# Mutations at the interface of a nanobody and 6-carboxy-5,6,7,8-tetrahydropterin synthase

The target was the bacterial enzyme 6-carboxy-5,6,7,8-tetrahydropterin synthase, and the binder was a 114-residue nanobody (VHH).

Target sequence: MTTTIAKDFRWEMGHRLPFHNGLCKNIHGHSYKLRVELEGELDNNGMVIDFYDISTIVQPIIDKLDHAFICDEQDSVMIEFFLTNPMKTEVVPFVTTAENICNWLLEQIKEQLLQNPRIHRIAVRLHETEHSYAERSVVIK

Starting nanobody sequence: QVQLVESGGGLVQAGGSLRLSCAASGSLEEFEVVGWYRQAPGKQRELVAAILGGDFIIYADSVKGRFTLSRDNAKNTVYLQMNSLKPEDTAVYYCNVLSDKSYWGQGTQVTVSS

Predicted structure:
Amino acid sequence: MTTTIAKDFRWEMGHRLPFHNGLCKNIHGHSYKLRVELEGELDNNGMVIDFYDISTIVQPIIDKLDHAFICDEQDSVMIEFFLTNPMKTEVVPFVTTAENICNWLLEQIKEQLLQNPRIHRIAVRLHETEHSYAERSVVIK
Amino acid sequence: QVQLVESGGGLVQAGGSLRLSCAASGSLEEFEVVGWYRQAPGKQRELVAAILGGDFIIYADSVKGRFTLSRDNAKNTVYLQMNSLKPEDTAVYYCNVLSDKSYWGQGTQVTVSS
């Protein structure tokens, strides 16, 4: 018998899409929302995992991103800017679309949960706005 | 206030290797940019390598493939492994950490003889 639990996380983050032929090529930010869903078997206390343990895994990742600029490593303009004008930055090896950020967050959360034999599925949903999101899931076992 | 203590410099033959270390008196995770600069006699100080944005590393073109920057956050230490050294690498090497303020070590001399 499996049960799904979920927890939401929120933060402010800036980015830009340099290839974009519209307004997203400019520096801008979103109030991001991440929903983390875990599906698994109950333990002897009737829990899939403690909600506090979800926070312990996810909050450090969010703390690195909160009020930061997420920067594609190939965005040389912004890389050079931050080298001499230090601000909170997370440099990543991908174009910072909602889809790629969502996939990246899933992989980091998955890494922390691979050793839990009761977790069967992880799903994440990342909103850039109230009305638009990217979602990704993975079956572990 | 952060203190930076550099070590590992010295005299080495061309083709040789040195490893520079920079120990910080506080947490390296507090800084947005951590790395190494160098200054040869009569020249301007130039970037050698830096870590920014988490674990992203940038190298000067002149050292790519020969130098490796790394850090150990548990020891608050940043390292520069210098291989295949050339006489052109002769300089004073400075550890640098940067946030709202910039902190520099005293420098360590690297001399590469032909």

The site on the target comprised helix residues Lys64, Ile79, Phe82 and Leu83, loop residues Glu73, Pro86, Met87 and Lys88, and strand residues Thr89, Glu90 and Val91. All structures and binding changes described here were computed, not measured in the laboratory. Numbering runs sequentially along each chain and follows no antibody scheme. Each variant was made from, and compared with, the best design so far, termed the current lead.

## CDR3 and CDR2 along the target's loop, strand and helix

Ser99Ala removed the hydroxyl from a CDR3 serine that only grazed target Pro86. Swapping in alanine was predicted to leave the nanobody a weaker binder, and the starting design was retained. Ala99 made the same marginal contact, while in CDR2 Leu52 gained contacts with target Ile79 and Val91, and Gly53 lost its backbone hydrogen bond to Val91. The pose may have shifted, but the contacts at position 99 did not explain the result.

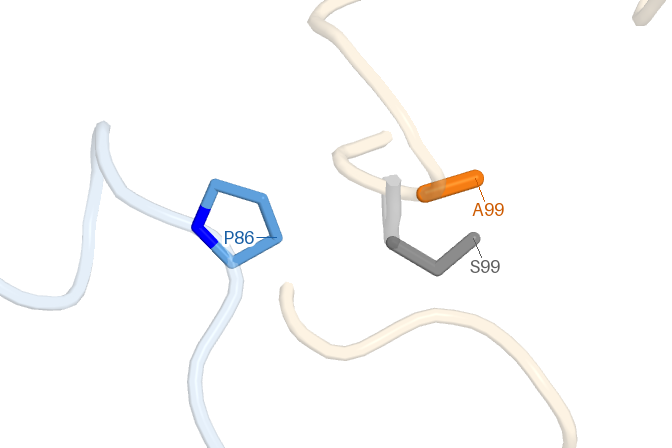
Ser99Ala is shown beside target Pro86, with the old side chain in gray, the new one in orange and the target in blue. These views use one predicted model apiece and draw its polar contacts as dashes; only those that persist from model to model count as bonds in the text.

Gly53Lys placed a long, charged side chain on the CDR2 glycine whose backbone hydrogen-bonded to that of target Val91. Following this mutation, the nanobody was expected to bind far less tightly, and Gly53 was kept. The complex could not be modelled reliably. A backbone lying so close to the target strand probably left little room for lysine.

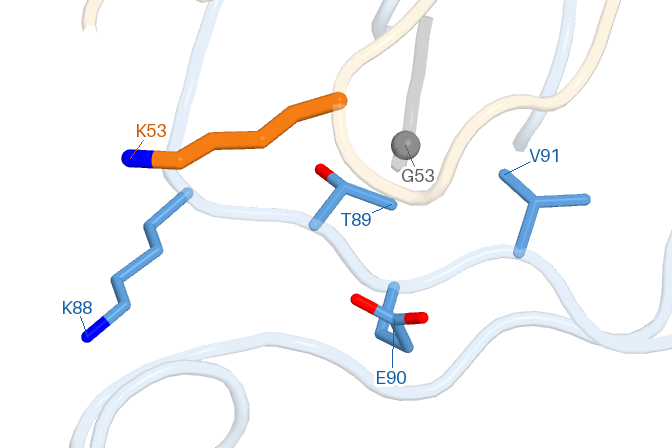
Gly53Lys is laid onto the earlier design's pose, beside target Lys88, Thr89, Glu90 and Val91.

Ile58Val/Ser99Gly shortened two peripheral residues: Ile58 in CDR2 had brushed target Ile79 and Leu83, and Ser99 had lain at the edge of target Pro86. The pair was a predicted winner for binding and became the current lead. Val58 rested against Leu83, whereas Gly99 remained marginal to Pro86. Valine may have fitted the hydrophobic helix face better, or glycine may have relaxed CDR3, but neither mutation was tested alone.

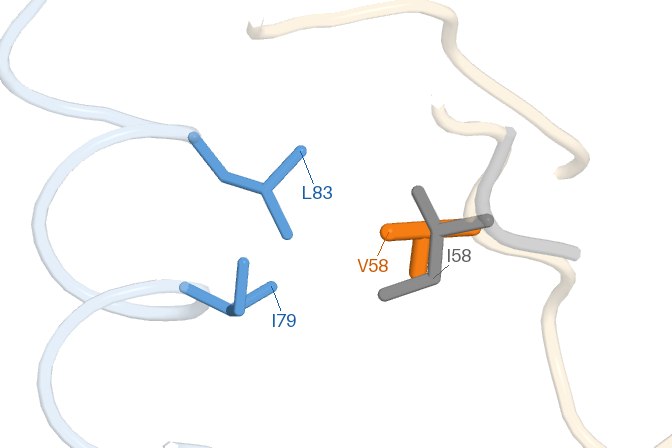
Ile58Val is shown with target Ile79 and Leu83.

## Nanobody Glu32 in CDR1 and Phe56 in CDR2

Glu32Val/Phe56Lys altered both loops. Glu32 had lain against target Pro86 and Met87, and Phe56 against target Glu73, Ile79 and Val91. Swapping in both residues gave a much weaker predicted binder, which was discarded. No dependable binding geometry emerged. A charge beside Ile79 and Val91 was plausibly costly, although this variant could not separate the two mutations.

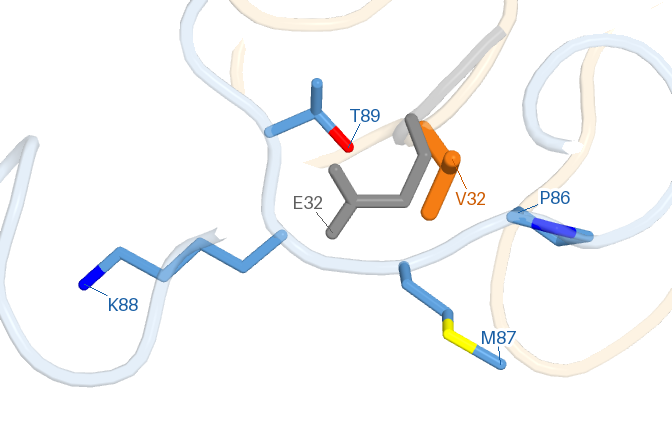
Glu32Val is superimposed on the earlier design's pose, near target Pro86, Met87, Lys88 and Thr89.

Phe56Ile replaced the ring that contacted target Glu73, Ile79 and Val91 with a branched aliphatic group. Following this change, modelled binding was far less tight, and the current lead stood. The nanobody could not be placed with confidence. Hydrophobicity alone appeared insufficient here, perhaps because isoleucine lacks the reach and flat face of phenylalanine.

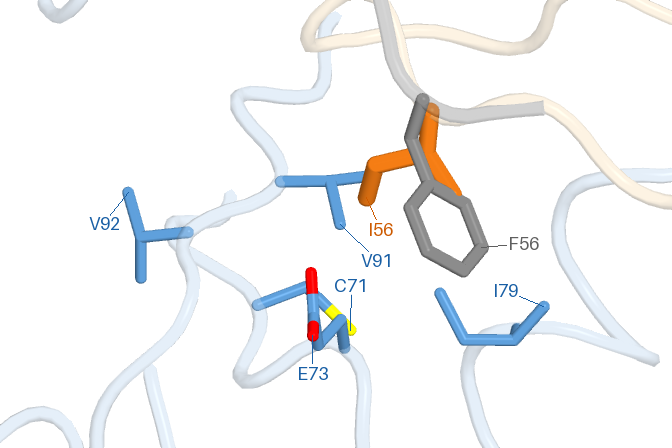
Phe56Ile is laid onto the earlier design's pose, among target Cys71, Glu73, Ile79, Val91 and Val92.

Glu32Val, on its own, replaced the glutamate alongside target Pro86 and Met87. It was a predicted loser by a wide margin and was not carried forward. Val32 kept both contacts, but the backbone hydrogen bond between nanobody Gly53 and target Val91 disappeared. Valine branches close to the backbone and may have disturbed how the loops were seated, although the contacts did not account for so large a loss.

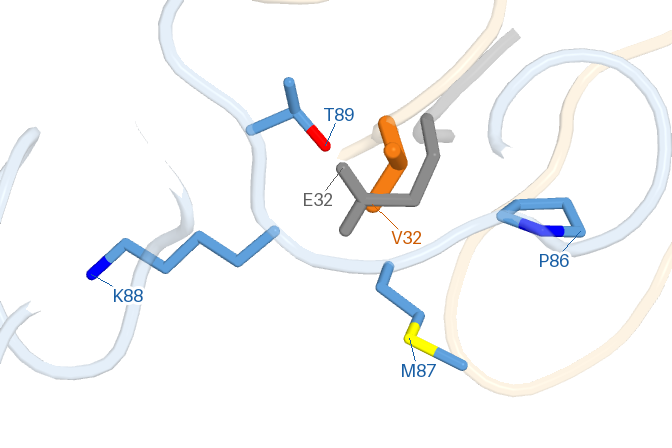
Glu32Val is shown with target Pro86, Met87, Lys88 and Thr89.

## The rim around target Glu90, Pro86 and Leu83

Gly54Thr added a small polar side chain to a CDR2 position that had scarcely reached target Thr89. Swapping in threonine left the nanobody a stronger predicted binder, and the variant became the current lead. Thr54 formed a hydrogen bond to target Glu90, while nanobody Leu52 lost contact with target Leu83 and nanobody Gly53 lost its backbone bond to target Val91. A hydroxyl is a good partner for glutamate, and the new bond probably outweighed these losses. The Gly53 bond was evidently not essential.

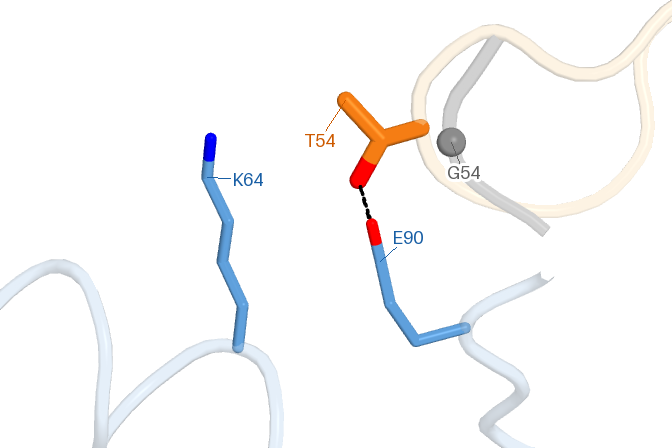
Gly54Thr is shown with target Lys64 and Glu90.

Leu98Ala trimmed a CDR3 leucine that, in the current lead, leaned on target Thr84 and Pro86. Following the truncation, the nanobody was predicted to bind more tightly, and Ala98 was carried forward. Alanine hardly met Pro86, but in CDR1 Glu32 gained contact with target Lys88, and Val33 with target Pro86. Removing bulk from CDR3 may have let the target loop settle closer to CDR1.

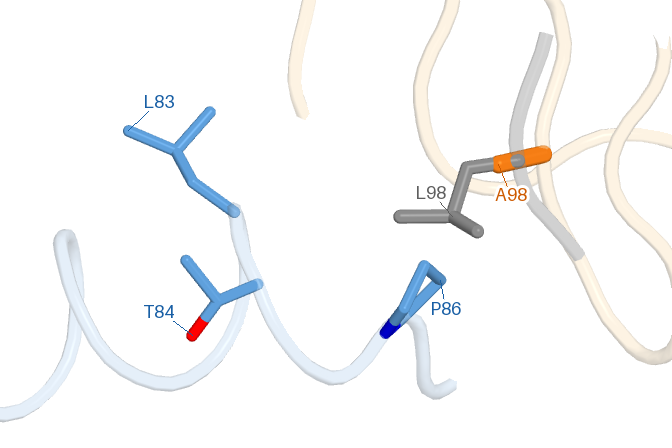
Leu98Ala is shown with target Leu83, Thr84 and Pro86.

Val58Gly removed the CDR2 side chain that rested on target Leu83. The computed result made it a loser for binding, so Val58 stayed. Gly58 had no persistent contact with the target, and nanobody Leu52 exchanged target Ile79 for Leu83 and Thr89. This rearrangement apparently did not compensate for the hydrophobic surface that valine had offered the helix.

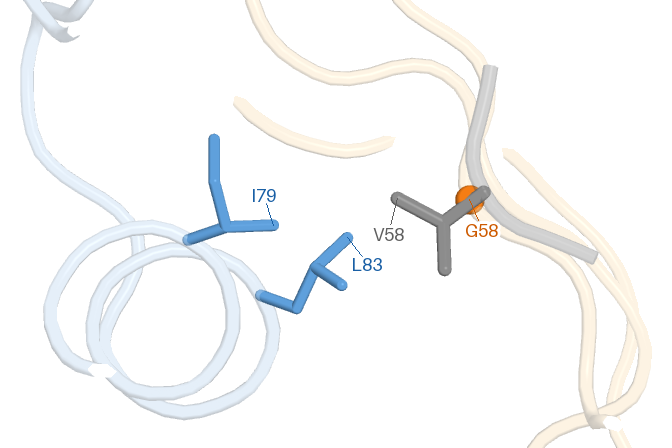
Val58Gly is shown with target Ile79 and Leu83.

Glu32Ala shortened and neutralized the CDR1 residue that now touched target Pro86, Met87 and Lys88. Swapping in alanine was predicted to give about as good a binder, and the current lead was unchanged. Ala32 retained Pro86 and Met87 but no longer reached Lys88. The negative charge therefore seemed to contribute little, suggesting that valine's shape had caused the earlier loss, though that mutation was made in a different background.

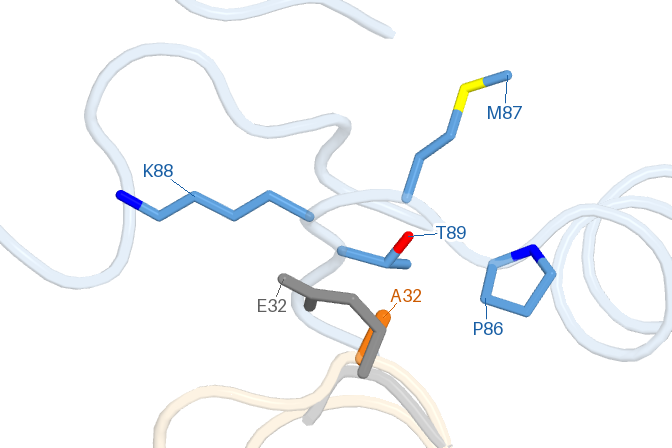
Glu32Ala is shown with target Pro86, Met87, Lys88 and Thr89.

## The target's Glu73, Ile79 and Val91 patch and the neighboring surface

Phe56Met substituted a flexible hydrophobic chain for the CDR2 ring lying against target Glu73, Ile79 and Val91. Following this mutation, binding was expected to be much weaker, and the variant was dropped. Met56 contacted Glu73 and Val91 but not Ile79. The narrower side chain probably could not span the patch from helix to strand.

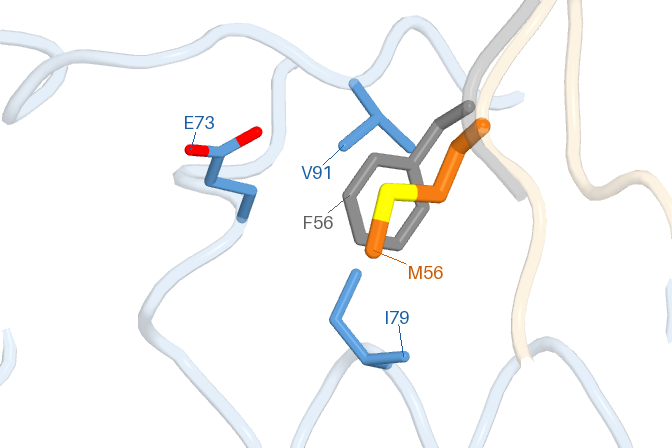
Phe56Met is shown with target Glu73, Ile79 and Val91.

Phe56Asn/Gly99Ala replaced the same ring with a small amide and added a methyl group to the CDR3 glycine that skirted target Pro86. The combination was a heavy loser in predicted binding and was rejected. Asn56 hydrogen-bonded to target Glu73 and touched Val91 but missed Ile79, which nanobody Val58 now contacted. Ala99 remained peripheral. The polar bond probably could not replace the ring's packing, although Ala99, unfavorable earlier in place of serine, may have contributed.

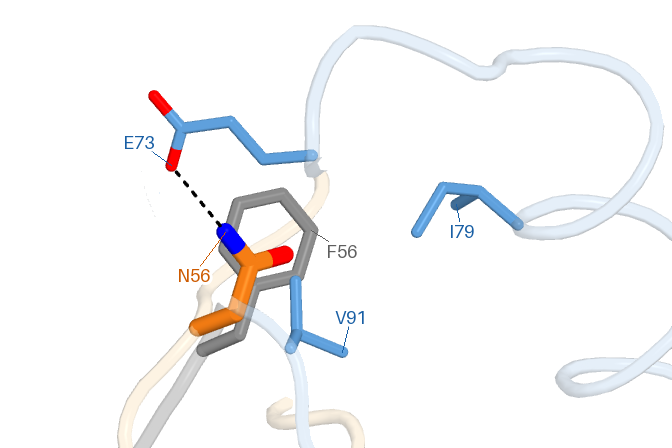
Phe56Asn is shown with target Glu73, Ile79 and Val91.

Phe56Ile recurred, now alongside Thr54 and Ala98, and again removed the ring from target Glu73, Ile79 and Val91. Swapping in isoleucine left a far weaker binder in the prediction, and Phe56 was retained. As before, no reliable complex was obtained. The gains elsewhere had apparently not reduced the dependence on this ring.

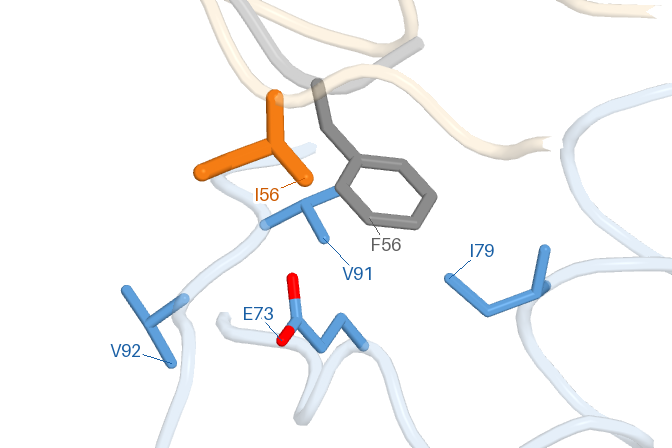
Phe56Ile is shown with target Glu73, Ile79, Val91 and Val92.

Gly53Gln/Ala98Val enlarged two small residues that made only glancing contacts, Gly53 in CDR2 with target Thr89 and Ala98 in CDR3 with target Pro86. Following these mutations, the nanobody was predicted to bind far less tightly, and neither was kept. Its position on the target was too uncertain to assign contacts. Crowding at either site would agree with the earlier results for Lys53 and Leu98, but the loss could not be apportioned.

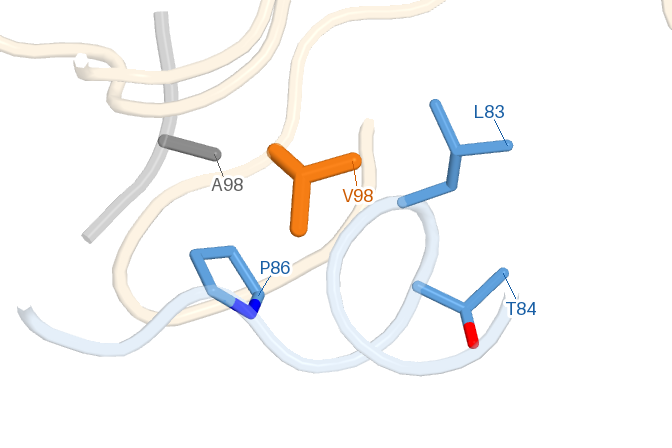
Ala98Val is shown with target Leu83, Thr84 and Pro86.

Phe56Leu put leucine, which branches at the same carbon as phenylalanine, in place of the ring contacting target Glu73, Ile79 and Val91. It was a loser for modelled binding, by a large margin, and the current lead remained. The prediction gave no well-defined complex. Together with isoleucine and methionine, leucine suggested that the patch needed a broad, flat side chain.

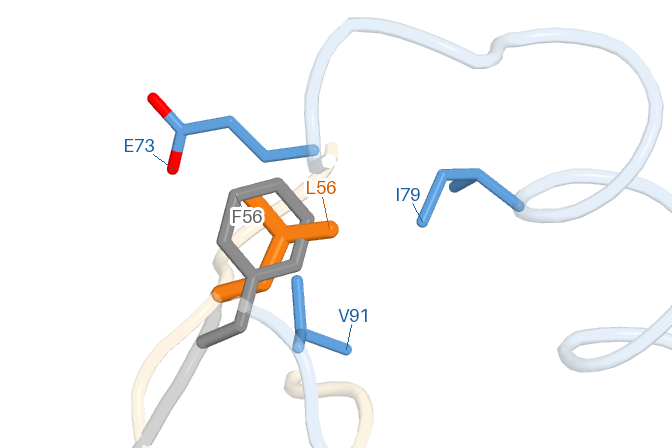
Phe56Leu is shown with target Glu73, Ile79 and Val91.

Val33Phe/Phe56Asn added a ring in CDR1, where valine had sat against target Leu83 and Pro86, and removed the CDR2 ring from target Glu73, Ile79 and Val91. Swapping in the pair was predicted to leave a much weaker binder, which was set aside. No trustworthy placement was found. Removing Phe56 could have been sufficient to cause the loss, so the effect of Phe33 remained unresolved.

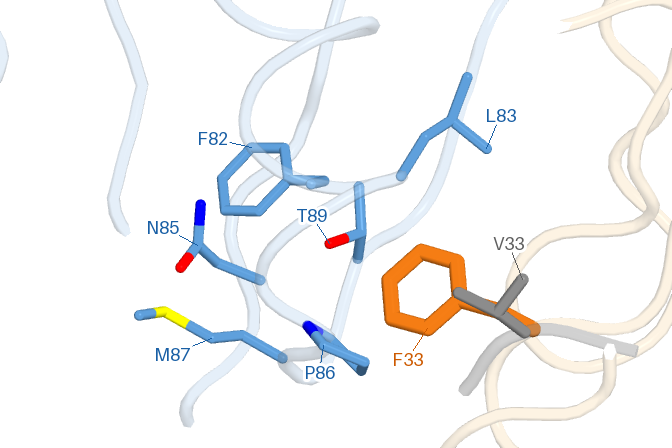
Val33Phe is shown with target Phe82, Leu83, Asn85, Pro86, Met87 and Thr89.

Phe56Tyr added a hydroxyl to the ring resting on target Glu73, Ile79 and Val91. Following this mutation, the nanobody was expected to bind about as tightly as the current lead, which was retained. Tyr56 preserved the same contacts. The aromatic ring thus appeared to be the important feature, with the hydroxyl bringing no evident benefit.

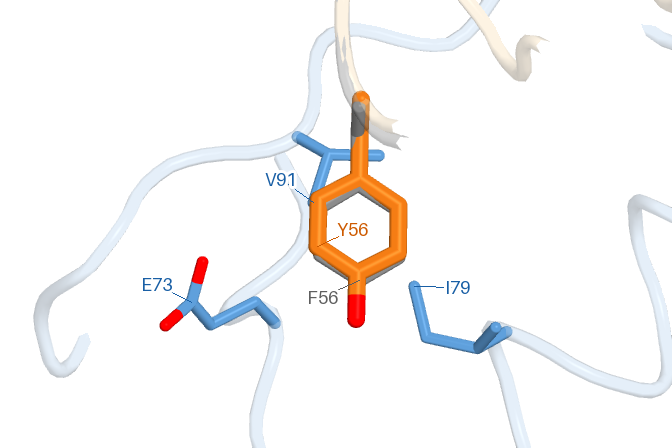
Phe56Tyr is shown with target Glu73, Ile79 and Val91.

## The interface as a whole

The best design carried Gly54Thr/Ile58Val/Leu98Ala/Ser99Gly. It was predicted to bind far better than the starting nanobody, and its interface was modelled with confidence.

Final nanobody sequence: QVQLVESGGGLVQAGGSLRLSCAASGSLEEFEVVGWYRQAPGKQRELVAAILGTDFIVYADSVKGRFTLSRDNAKNTVYLQMNSLKPEDTAVYYCNVAGDKSYWGQGTQVTVSS

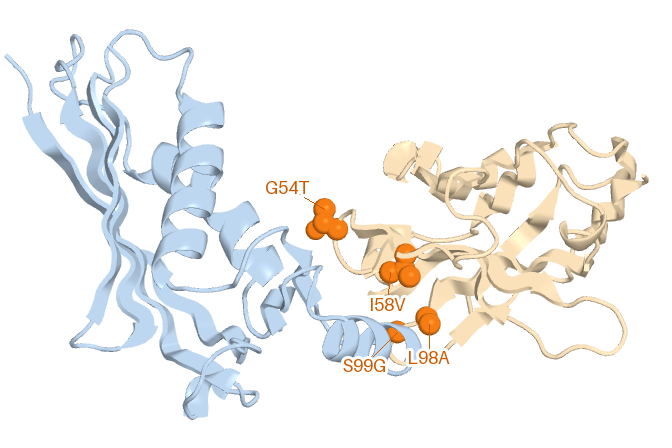
The final complex is shown with the target in pale blue, the nanobody in pale orange and the side chains that differ from the start as orange spheres.

The predictions favored a largely hydrophobic interface carried by CDR2. Nanobody position 56 needed an aromatic ring, phenylalanine or tyrosine, against target Glu73, Ile79 and Val91. Beside it, Leu52, which was never varied, covered target Ile79, Phe82 and Val91. A compact hydrophobic valine at position 58 suited target Leu83, and threonine at position 54 supplied a hydrogen bond to target Glu90. In CDR1, Val33 met target Leu83 and Pro86, while position 32 accepted glutamate or alanine against target Pro86 and Met87. CDR3 fared best with small residues, alanine at 98 and glycine at 99, although the benefit of that glycine was not isolated.

The predictions disfavored every non-aromatic residue tried at nanobody position 56, as well as valine at 32, lysine at 53, glycine at 58, leucine at 98 and alanine at 99. Gln53, Val98 and Phe33 appeared only in unfavorable double variants, so the case for avoiding each was less certain.